# Nanobody substitutions against a bacterial DUF1456 protein

The target is a bacterial DUF1456 domain-containing protein: MTNNDILRSLRYTFDFSDDEMISIFGLGTLEISRTEVSDWLKKDDDPESKPIYDKDLAAFLNGLIIKNRGKKEGEQPLPEKSLNNNTIFRKLKIAMNMKDEDILDTLDLIGFRFGKHELSALFRKPEQSQYRPCKDQVLRNFLRGLQEKYRPAGGS

The starting nanobody, numbered sequentially along its chain, is: QVQLVESGGALVQPGGSLRLSCAASGRTSGIRNIRWYRQAPGKEREWVALISLRIDKILYEDSVKGRFTISRDDARNTVYLQMNSLKPEDTAVYYCAALALRGSSLVRYWGQGTQVTVSS

A model of the two together, with the target as the first chain:
């Protein structure tokens, strides 16, 4: 699962316009053009698609946290230069203000069973023995659960 | 609040078909998914099928896959379970359940159940 897949999934989940996407990147301290957003949102088989790198995705996720939770006083965190699924998942957990139970319920919405211990292990520090890397399948199902939970109802 | 009413349960012979209905009323706009469950006498309730209403995802328990089909009629706020090639082991009370978003929380609502009996 690519960073572009994650960005497209989040845009779809919340029905963000390109202008809203630009605003969220800006909250995460990254100023971008409409063309850059459009190219990042293109599907992988589009010859004009451009990869979004970890630092830029991290800026978006930080901007989403600020959009949903508000800006904290003091220094704003810099985007991580490198992301993995565990960090992406943690930023989404923070952005959506979820407890572990909320995450399990979100996965359950789409029939994906996941245990409390497995979930807890995803959020441990990598050097801890109980740490487990988050597999793509888990993050993909969480993103689909978010779509089910948060996507606005269609018109008709 | 959300109310769910199942209907369509009956006595049928092996190999027969039934269509169950799960009609939702009340504050139905928050419903995110509908599940069918069944409970045979003396056994624990087991899930049968799921339909996710925003992303249109459908899942079936392995023993019913290919025989049961879940569908929806949004105009009537109703979800259906078409059951074909019925077997005696499908005999159970069938329940629908809705998981509905209420504020920031998900709340589960249950129907009262409808009896399906498959026997000669």
């Amino acid at each position: 699962m690519t960073n572009n897949d994650i960005l497209r999934s989040l845009r779809y989940t919340f029905d963000f316009s390109d202008d809203e996407m630009i605003s969220i990147f800006g909250l995460g301290t990254l100023e971008i053009s409409r063309t850059e957003v459009s190219d990042w949102l293109k599907k992988d088989d589009d010859p004009e698609s451009k990869p979004i790198y970890d630092k830029d995705l991290a800026a978006f996720l930080n901007g989403l946290i600020i959009k949903n939770r508000g800006k904290k006083e003091g220094e704003q965190p810099l985007p991580e230069k490198s992301l993995n699924n565990n960090t992406i998942f943690r930023k989404l957990k923070i952005a959506m203000n979820m407890k572990d139970e909320d995450i399990l319920d979100t996965l359950d919405l789409i029939g994906f069973r996941f245990g409390k211990h497995e979930l807890s292990a995803l959020f441990r520090k990598p050097e801890q023995s109980q740490y487990r890397p988050c597999k793509d399948q888990v993050l993909r199902n969480f993103l689909r659960g978010l779509q089910e939970k948060y996507r606005p109802a269609g018109g008709s | 609040q959300v109310q769910l009413v199942e209907s369509g349960g009956a006595l049928v012979q092996p190999g027969g078909s039934l269509r169950l209905s799960c009609a939702a009323s009340g504050r139905t706009s928050g419903i995110r998914n509908i599940r069918w469950y069944r409970q045979a006498p003396g056994k624990e309730r087991e899930w049968v099928a799921l339909i996710s209403l925003r992303i249109d995802k459908i899942l079936y328990e392995d023993s019913v896959k290919g025989r049961f089909t879940i569908s929806r009629d949004d105009a009537r706020n109703t979800v259906y379970l078409q059951m074909n090639s019925l077997k005696p082991e499908d005999t159970a009370v069938y329940y629908c359940a809705a998981l509905a978003l209420r504020g920031s929380s998900l709340v589960r609502y249950w129907g009262q159940g409808t009896q399906v009996t498959v026997s000669s």

All structures and outcomes here are computed rather than measured, so real binding may differ.

## CDR1 and the target's Leu109

Round 1 makes the substitution Asn33Val in the binder's CDR1, where the asparagine hydrogen-bonds to the backbone of target Leu109. Next to the starting design, the variant is predicted to bind far better.

Val33 rests against target Asp108 and Leu109, and the pose shifts. Binder Arg35 gains a salt bridge to target Asp105, while binder Trp47 and Leu50 settle against target Arg113 and Asp108, respectively. Binder Arg32 lets go of target Glu148 and Lys149. A compact nonpolar side chain probably seats the binder better on this helix. The variant becomes the parent, the design on which further substitutions are made.

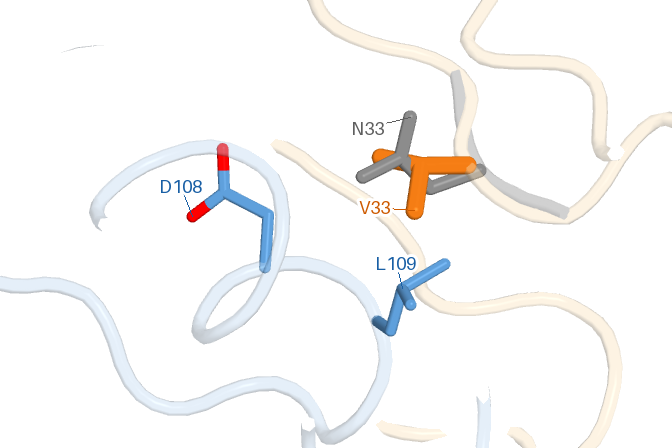
Asn33Val, with the old binder laid onto the new pose, shows the old side chain in gray, the new one in orange, and target Asp108 and Leu109 in blue. Each close-up shows one of several predicted models, with close polar atoms joined by dashes; a bond that most other predictions lack is treated as absent in the text.

Round 2 tries Arg32Asn next door, replacing an arginine that lies against target Leu109. Its expected effect, relative to the parent, is to reduce binding sharply. No reliable bound arrangement emerges, perhaps because asparagine lacks the long aliphatic stem with which arginine can cover a leucine. The parent keeps Arg32.

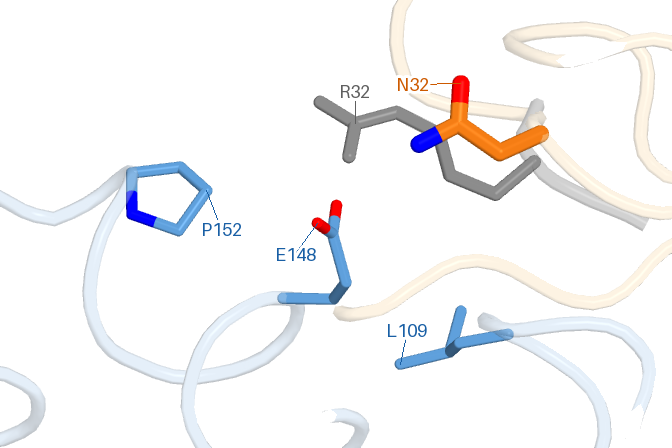
Arg32Asn is overlaid on the earlier pose near target Leu109, Glu148 and Pro152.

## CDR2 and CDR3 along the helices

Round 3 combines Arg54Ser/Leu106Phe. In CDR2, Arg54 forms a salt bridge with target Glu148, and in CDR3, Leu106 touches target Asp105, Leu109 and Lys149. The computed verdict is that this variant binds better than the parent.

Ser54 stays against target Glu148. Phe106 keeps the leucine's partners and adds target Thr106, while the backbone of binder Ser104 gains a hydrogen bond to target Lys149. The ring plausibly covers the helical surface more fully, although the gain cannot be assigned to either substitution alone. Both carry forward.

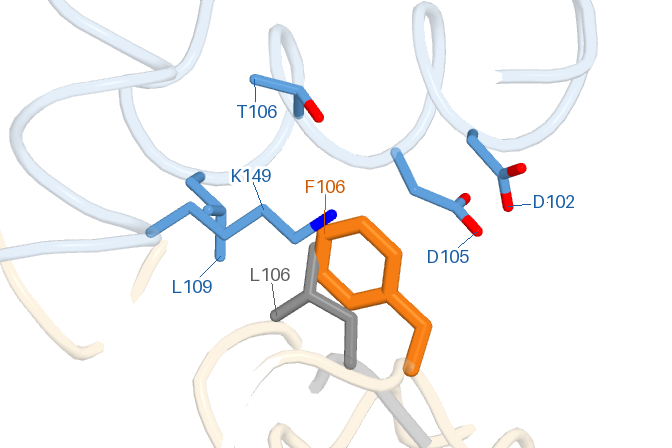
Leu106Phe is shown with target Asp102, Asp105, Thr106, Leu109 and Lys149.

Round 4, Phe106Asn, replaces the ring lying across target Asp105, Thr106, Leu109 and Lys149. In the prediction, the variant performs far worse than the parent. The binder can no longer be placed with confidence, which suggests that a small polar amide cannot stand in for a broad hydrophobic surface. Phe106 stays.

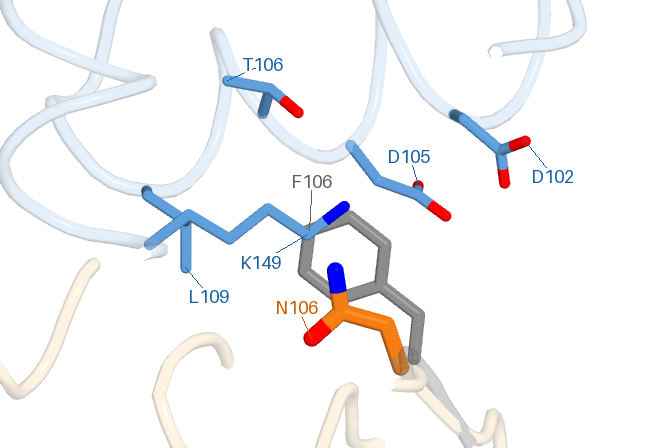
Phe106Asn is overlaid on the earlier pose near target Asp105, Thr106, Leu109 and Lys149.

## Around the target's Asp108 to Arg113

Round 5 introduces Val33Trp/Ser52Val. Val33 sits against target Asp108 and Leu109, and Ser52 in CDR2 hydrogen-bonds to that leucine's backbone. If the pair is applied to the parent, binding is expected to drop steeply. No dependable complex results, and the pair is set aside. Tryptophan may be too bulky, and valine has no hydroxyl for the hydrogen bond, so either could be responsible.

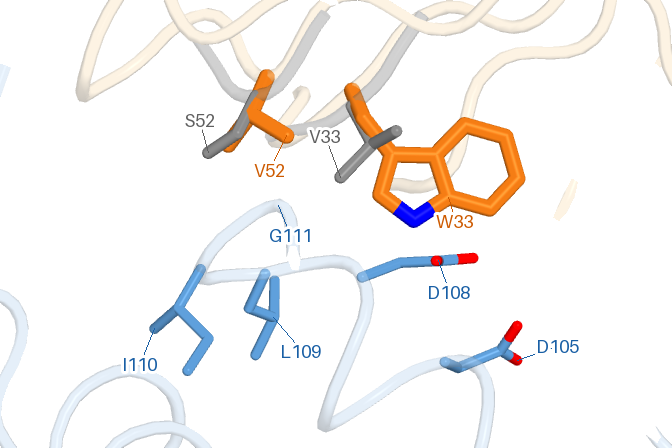
Val33Trp/Ser52Val is shown with target Asp108, Leu109, Ile110 and Gly111.

Round 6 makes Leu59Glu in CDR2, where the leucine leans on the target's loop residues Gly111 and Arg113. Per the model, this probably lowers affinity a great deal.

Glu59 only grazes target Gly111 and forms no salt bridge with target Arg113, despite their opposite charges. Binder Leu50 also loses target Asp108, and binder Arg108 loses its packing and salt bridge with target Glu101. An unpartnered carboxylate may favor water enough to unsettle the interface. The parent is unchanged.

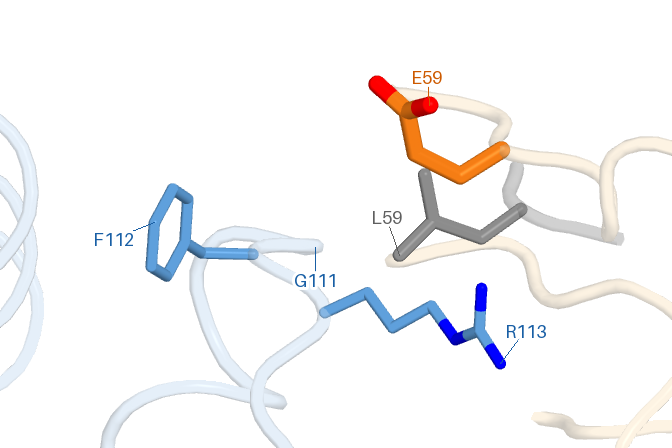
Leu59Glu is shown with target Gly111, Phe112 and Arg113.

Round 7 pairs Val33Trp/Leu101Glu, changing the valine on target Asp108 and Leu109 and a CDR3 leucine that touches target Lys149. Next to the parent, the variant is predicted to bind far worse. Its placement is uncertain, and neither change is kept. Crowding by Trp33 would explain both this result and round 5, but the tryptophan has a companion substitution each time.

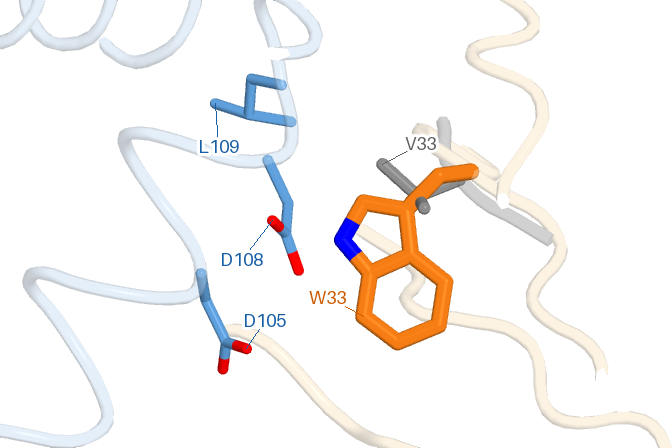
Val33Trp is overlaid on the earlier pose near target Asp105, Asp108 and Leu109.

Round 8 applies Val33Asn alone, returning the starting residue to the spot against target Asp108 and Leu109. The modelled effect is a large loss of binding relative to the parent. In this background, asparagine yields no trustworthy pose. Since the two residues are similar in size, valine's advantage probably lies in its nonpolar, branched side chain. Val33 stays.

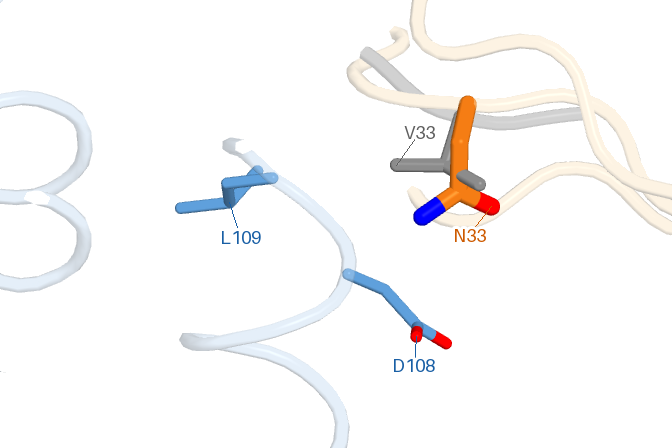
Val33Asn is overlaid on the earlier pose near target Asp108 and Leu109.

Round 9 tests Leu59Ile/Leu99Glu. Leu59 contacts target Gly111 and Arg113, and Leu99 in CDR3 rests on target Asp105. Here the prediction is much weaker binding than the parent's. The binder finds no well-defined position, and the pair is dropped. Repulsion between Glu99 and target Asp105 is a reasonable guess, though isoleucine's different branching could also matter.

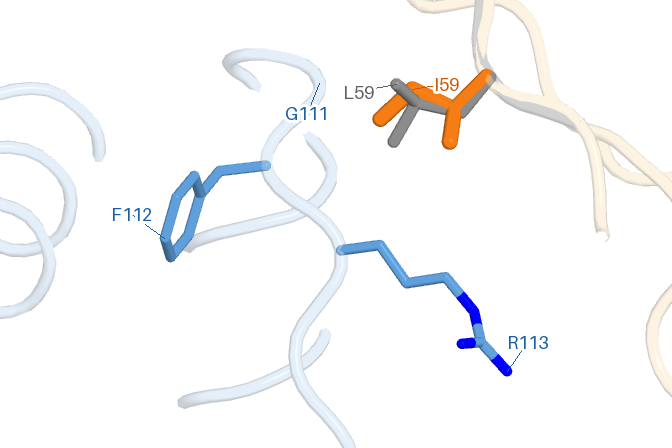
Leu59Ile is overlaid on the earlier pose near target Gly111, Phe112 and Arg113.

## Charged residues on the target's helices

Round 10 brings Arg35His/Leu101Asp. Arg35 in CDR1 forms salt bridges with target Asp105 and Asp108, while binder Leu101 lies against target Lys149. As modelled, the variant performs far worse than the parent.

His35 touches and hydrogen-bonds to target Asp108. Asp101 forms a salt bridge with target Lys149, whose hydrogen bond to the binder backbone moves from Ser104 to Gly103. Binder Leu50 trades target Asp108 for Arg113, and binder Arg108 stops packing against target Glu101. A shorter, mostly neutral histidine probably serves the acidic surface poorly, though losing Leu101 may also cost something. Despite the new salt bridge, the parent stands.

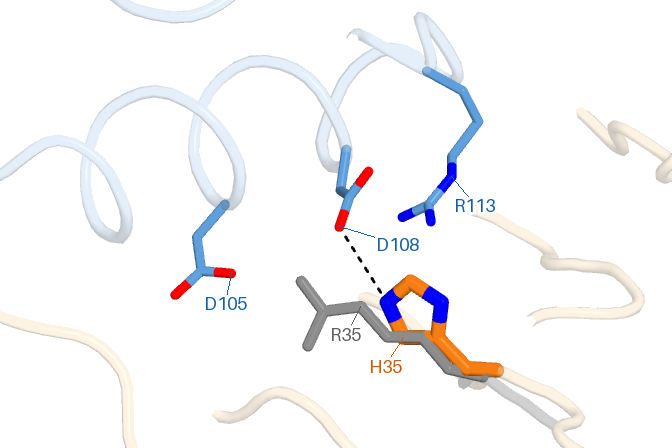
Arg35His is shown with target Asp105, Asp108 and Arg113.

Round 11, Val33Met/Phe106Leu, alters the valine on target Asp108 and Leu109 and the ring spanning target Asp105, Thr106, Leu109 and Lys149. With both applied, binding is expected to fall far below the parent's. No convincing complex appears, and neither is retained. Leu106 supports a defined pose in earlier designs, so suspicion leans toward the longer methionine, without proof.

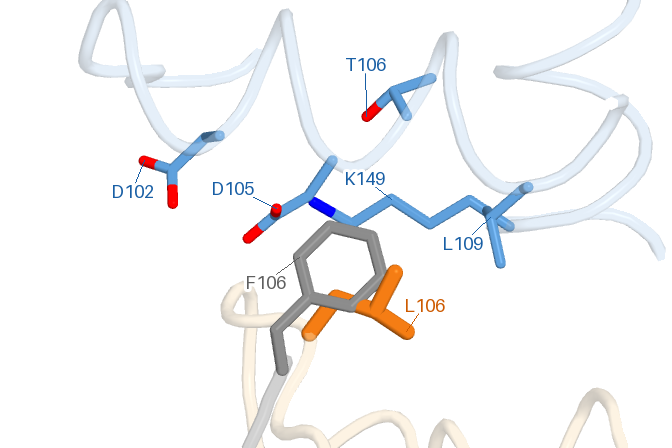
Phe106Leu is shown with target Asp105, Thr106, Leu109 and Lys149.

Round 12 makes Ser54Asp, where the serine touches target Glu148. Per the model, this probably leaves affinity about the same. Asp54 brings a negative charge close to that glutamate, so the contacts alone do not explain the tolerance. Water may screen the two charges. The parent keeps Ser54.

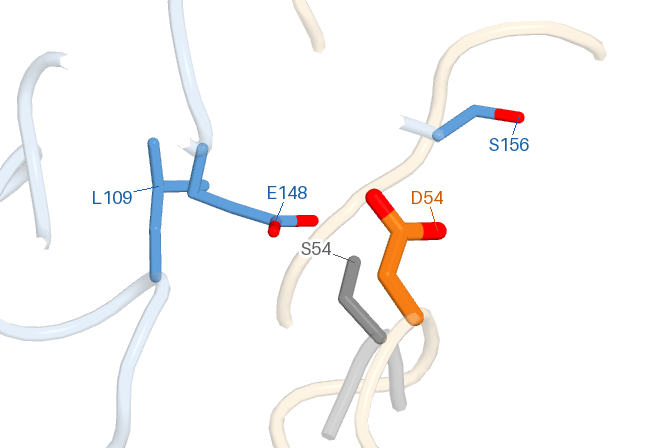
Ser54Asp is shown with target Leu109, Glu148 and Ser156.

## CDR2 and the target's backbone

Round 13 combines Gly30Ser/Leu59Thr. Gly30 in CDR1 has no consistent contact with the target, and Leu59 leans on target Gly111 and Arg113. Next to the parent, the variant is predicted to bind better.

Ser30 likewise makes no lasting contact, while Thr59 hydrogen-bonds to the backbone of target Gly111. A short hydroxyl-bearing side chain plausibly suits the accessible backbone at a glycine better than the long, charged glutamate of round 6 does. An indirect effect of Ser30 on loop shape remains possible. Both substitutions enter the parent.

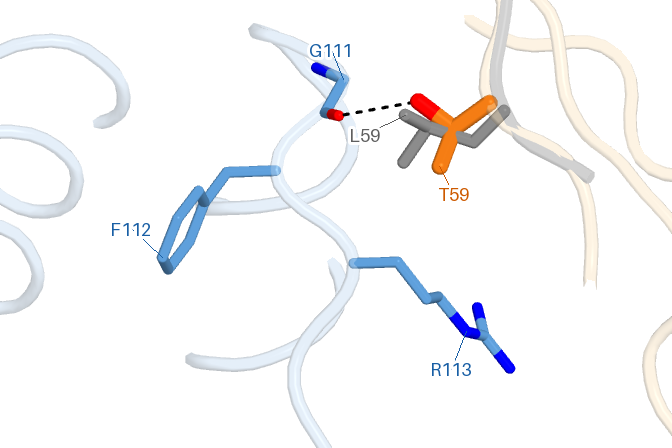
Leu59Thr is shown with target Gly111, Phe112 and Arg113.

Round 14 tries Ser52Asp/Leu101Ile, replacing the serine bonded to the backbone of target Leu109 and the leucine against target Lys149. The predicted effect is to reduce binding greatly relative to the parent. With no reliable pose to inspect, this round alone cannot separate the added charge from the altered branching. Neither carries forward.

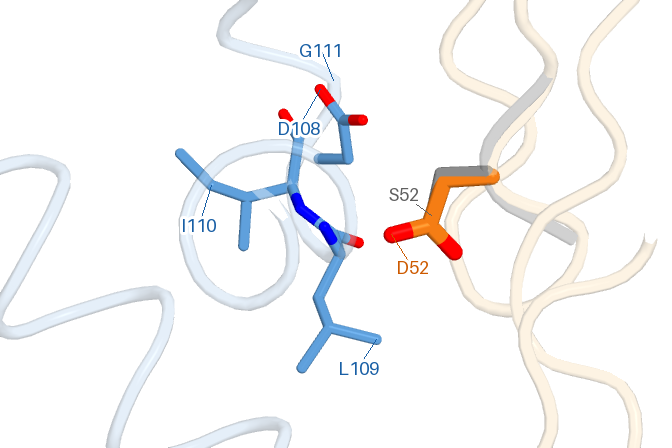
Ser52Asp is overlaid on the earlier pose near target Asp108, Leu109, Ile110 and Gly111.

Round 15 makes Ser52Asp by itself, at the same hydrogen bond to target Leu109. The computed verdict is far weaker binding than the parent's. The pose is again unresolved, so Asp52 is enough to account for round 14, and Ile101 remains unjudged. Serine probably donates its hydrogen bond to a backbone carbonyl, which a charged aspartate cannot do. Ser52 stays.

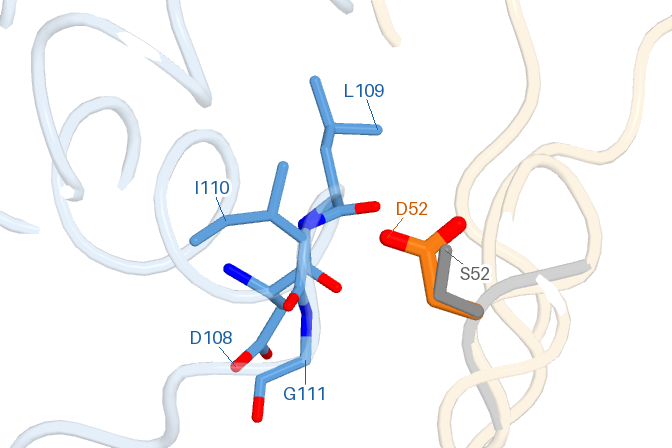
Ser52Asp alone is overlaid on the earlier pose beside target Asp108 through Gly111.

## The target's Glu101 to Leu109 face

Round 16 introduces Leu101Gln/Arg108Glu in CDR3. Binder Leu101 touches target Lys149, while binder Arg108 rests on target Glu101 and forms salt bridges with target Glu101, Asp102 and Asp105. In the prediction, the variant performs far worse than the parent. It has no credible placement and is discarded. Reversing the charge opposite an acidic cluster probably turns attraction into repulsion, although Gln101 may contribute.

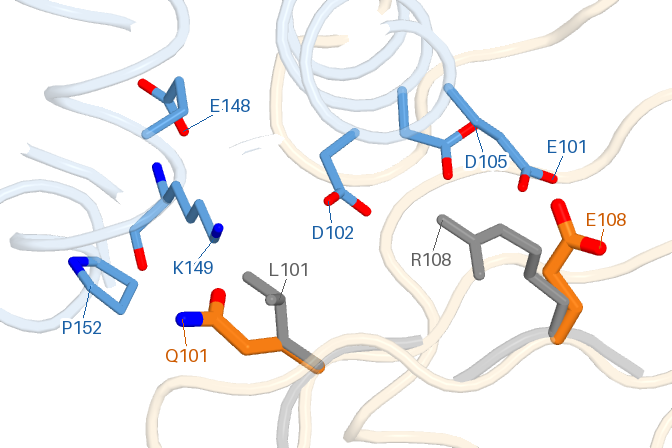
Leu101Gln/Arg108Glu is overlaid on the earlier pose near target Glu101, Asp102, Asp105 and Lys149.

Round 17 tests Arg35Asn/Ser52Tyr. Binder Arg35 pairs with target Asp105 and Asp108, close to the like charge of target Arg113, and Ser52 bonds to the backbone of target Leu109. If both are applied, binding is expected to go down sharply. No clear pose emerges, and the parent stands. Any relief of repulsion is presumably outweighed by lost salt bridges, the bulk of tyrosine, or both.

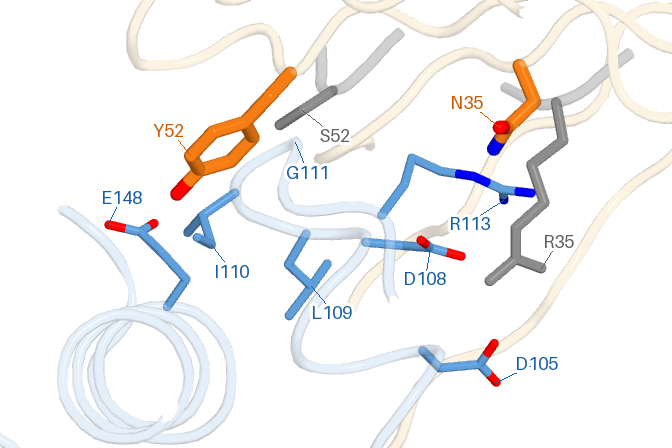
Arg35Asn/Ser52Tyr is shown with target Asp105, Asp108, Leu109 and Arg113.

Round 18 pairs Val33Tyr/Phe106Ile. Val33 contacts target Asp108 and Leu109, and Phe106 now spans target Asp102, Asp105, Thr106, Leu109 and Lys149. Per the model, the pair probably lowers affinity by a wide margin. The bound arrangement is uncertain, and neither change is kept. Tyrosine may overfill the valine's space, while isoleucine may cover too little of the ring's.

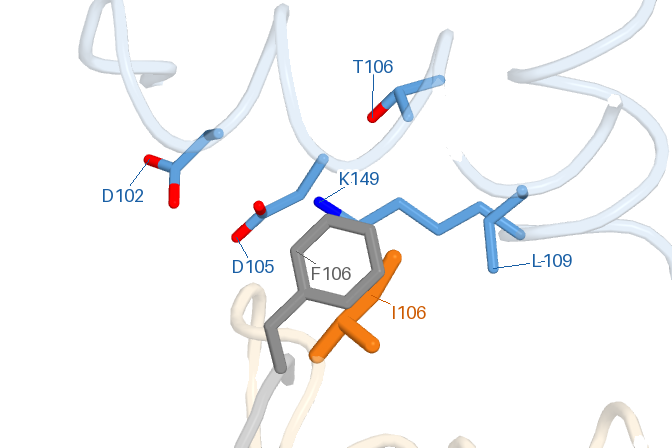
Phe106Ile is shown with target Asp102, Asp105, Thr106, Leu109 and Lys149.

## The whole interface

The best design of the series comes from round 13. It carries Gly30Ser/Asn33Val/Arg54Ser/Leu59Thr/Leu106Phe and is predicted to bind far better than the start, with a confidently modelled interface.

Its sequence is: QVQLVESGGALVQPGGSLRLSCAASGRTSSIRVIRWYRQAPGKEREWVALISLSIDKITYEDSVKGRFTISRDDARNTVYLQMNSLKPEDTAVYYCAALALRGSSFVRYWGQGTQVTVSS

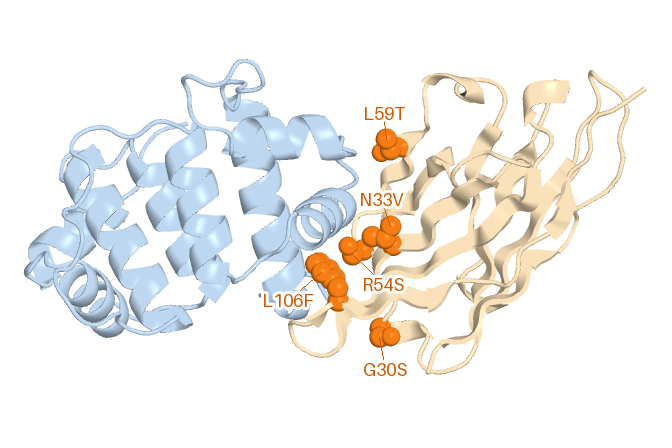
The final complex shows the target in pale blue and the binder in pale orange, with side chains that differ from the start as orange spheres.

The predictions favor a binder that surrounds target Leu109 with well-fitted nonpolar surface: a compact valine at position 33, a broad hydrophobic ring at 106 and the long side chain of Arg32. Asparagine at any of these positions is strongly disfavored. Larger residues at 33 also fare badly, though they appear only alongside other substitutions.

Around that center, the predictions favor positive charge facing the target's acids, with binder Arg35 opposite target Asp105 and Asp108, and binder Arg108 opposite target Glu101, Asp102 and Asp105. The evidence for these arginines, and for keeping binder Leu99 and Leu101, comes from contacts and paired substitutions.

In CDR2, small hydroxyl-bearing side chains appear to suit the target's backbone, with Ser52 reaching target Leu109 and Thr59 reaching target Gly111. Binder position 54 accepts serine or aspartate about equally. The predictions argue against acidic residues at binder positions 52 and 59 and, less directly, against acids facing the target's own acidic helix.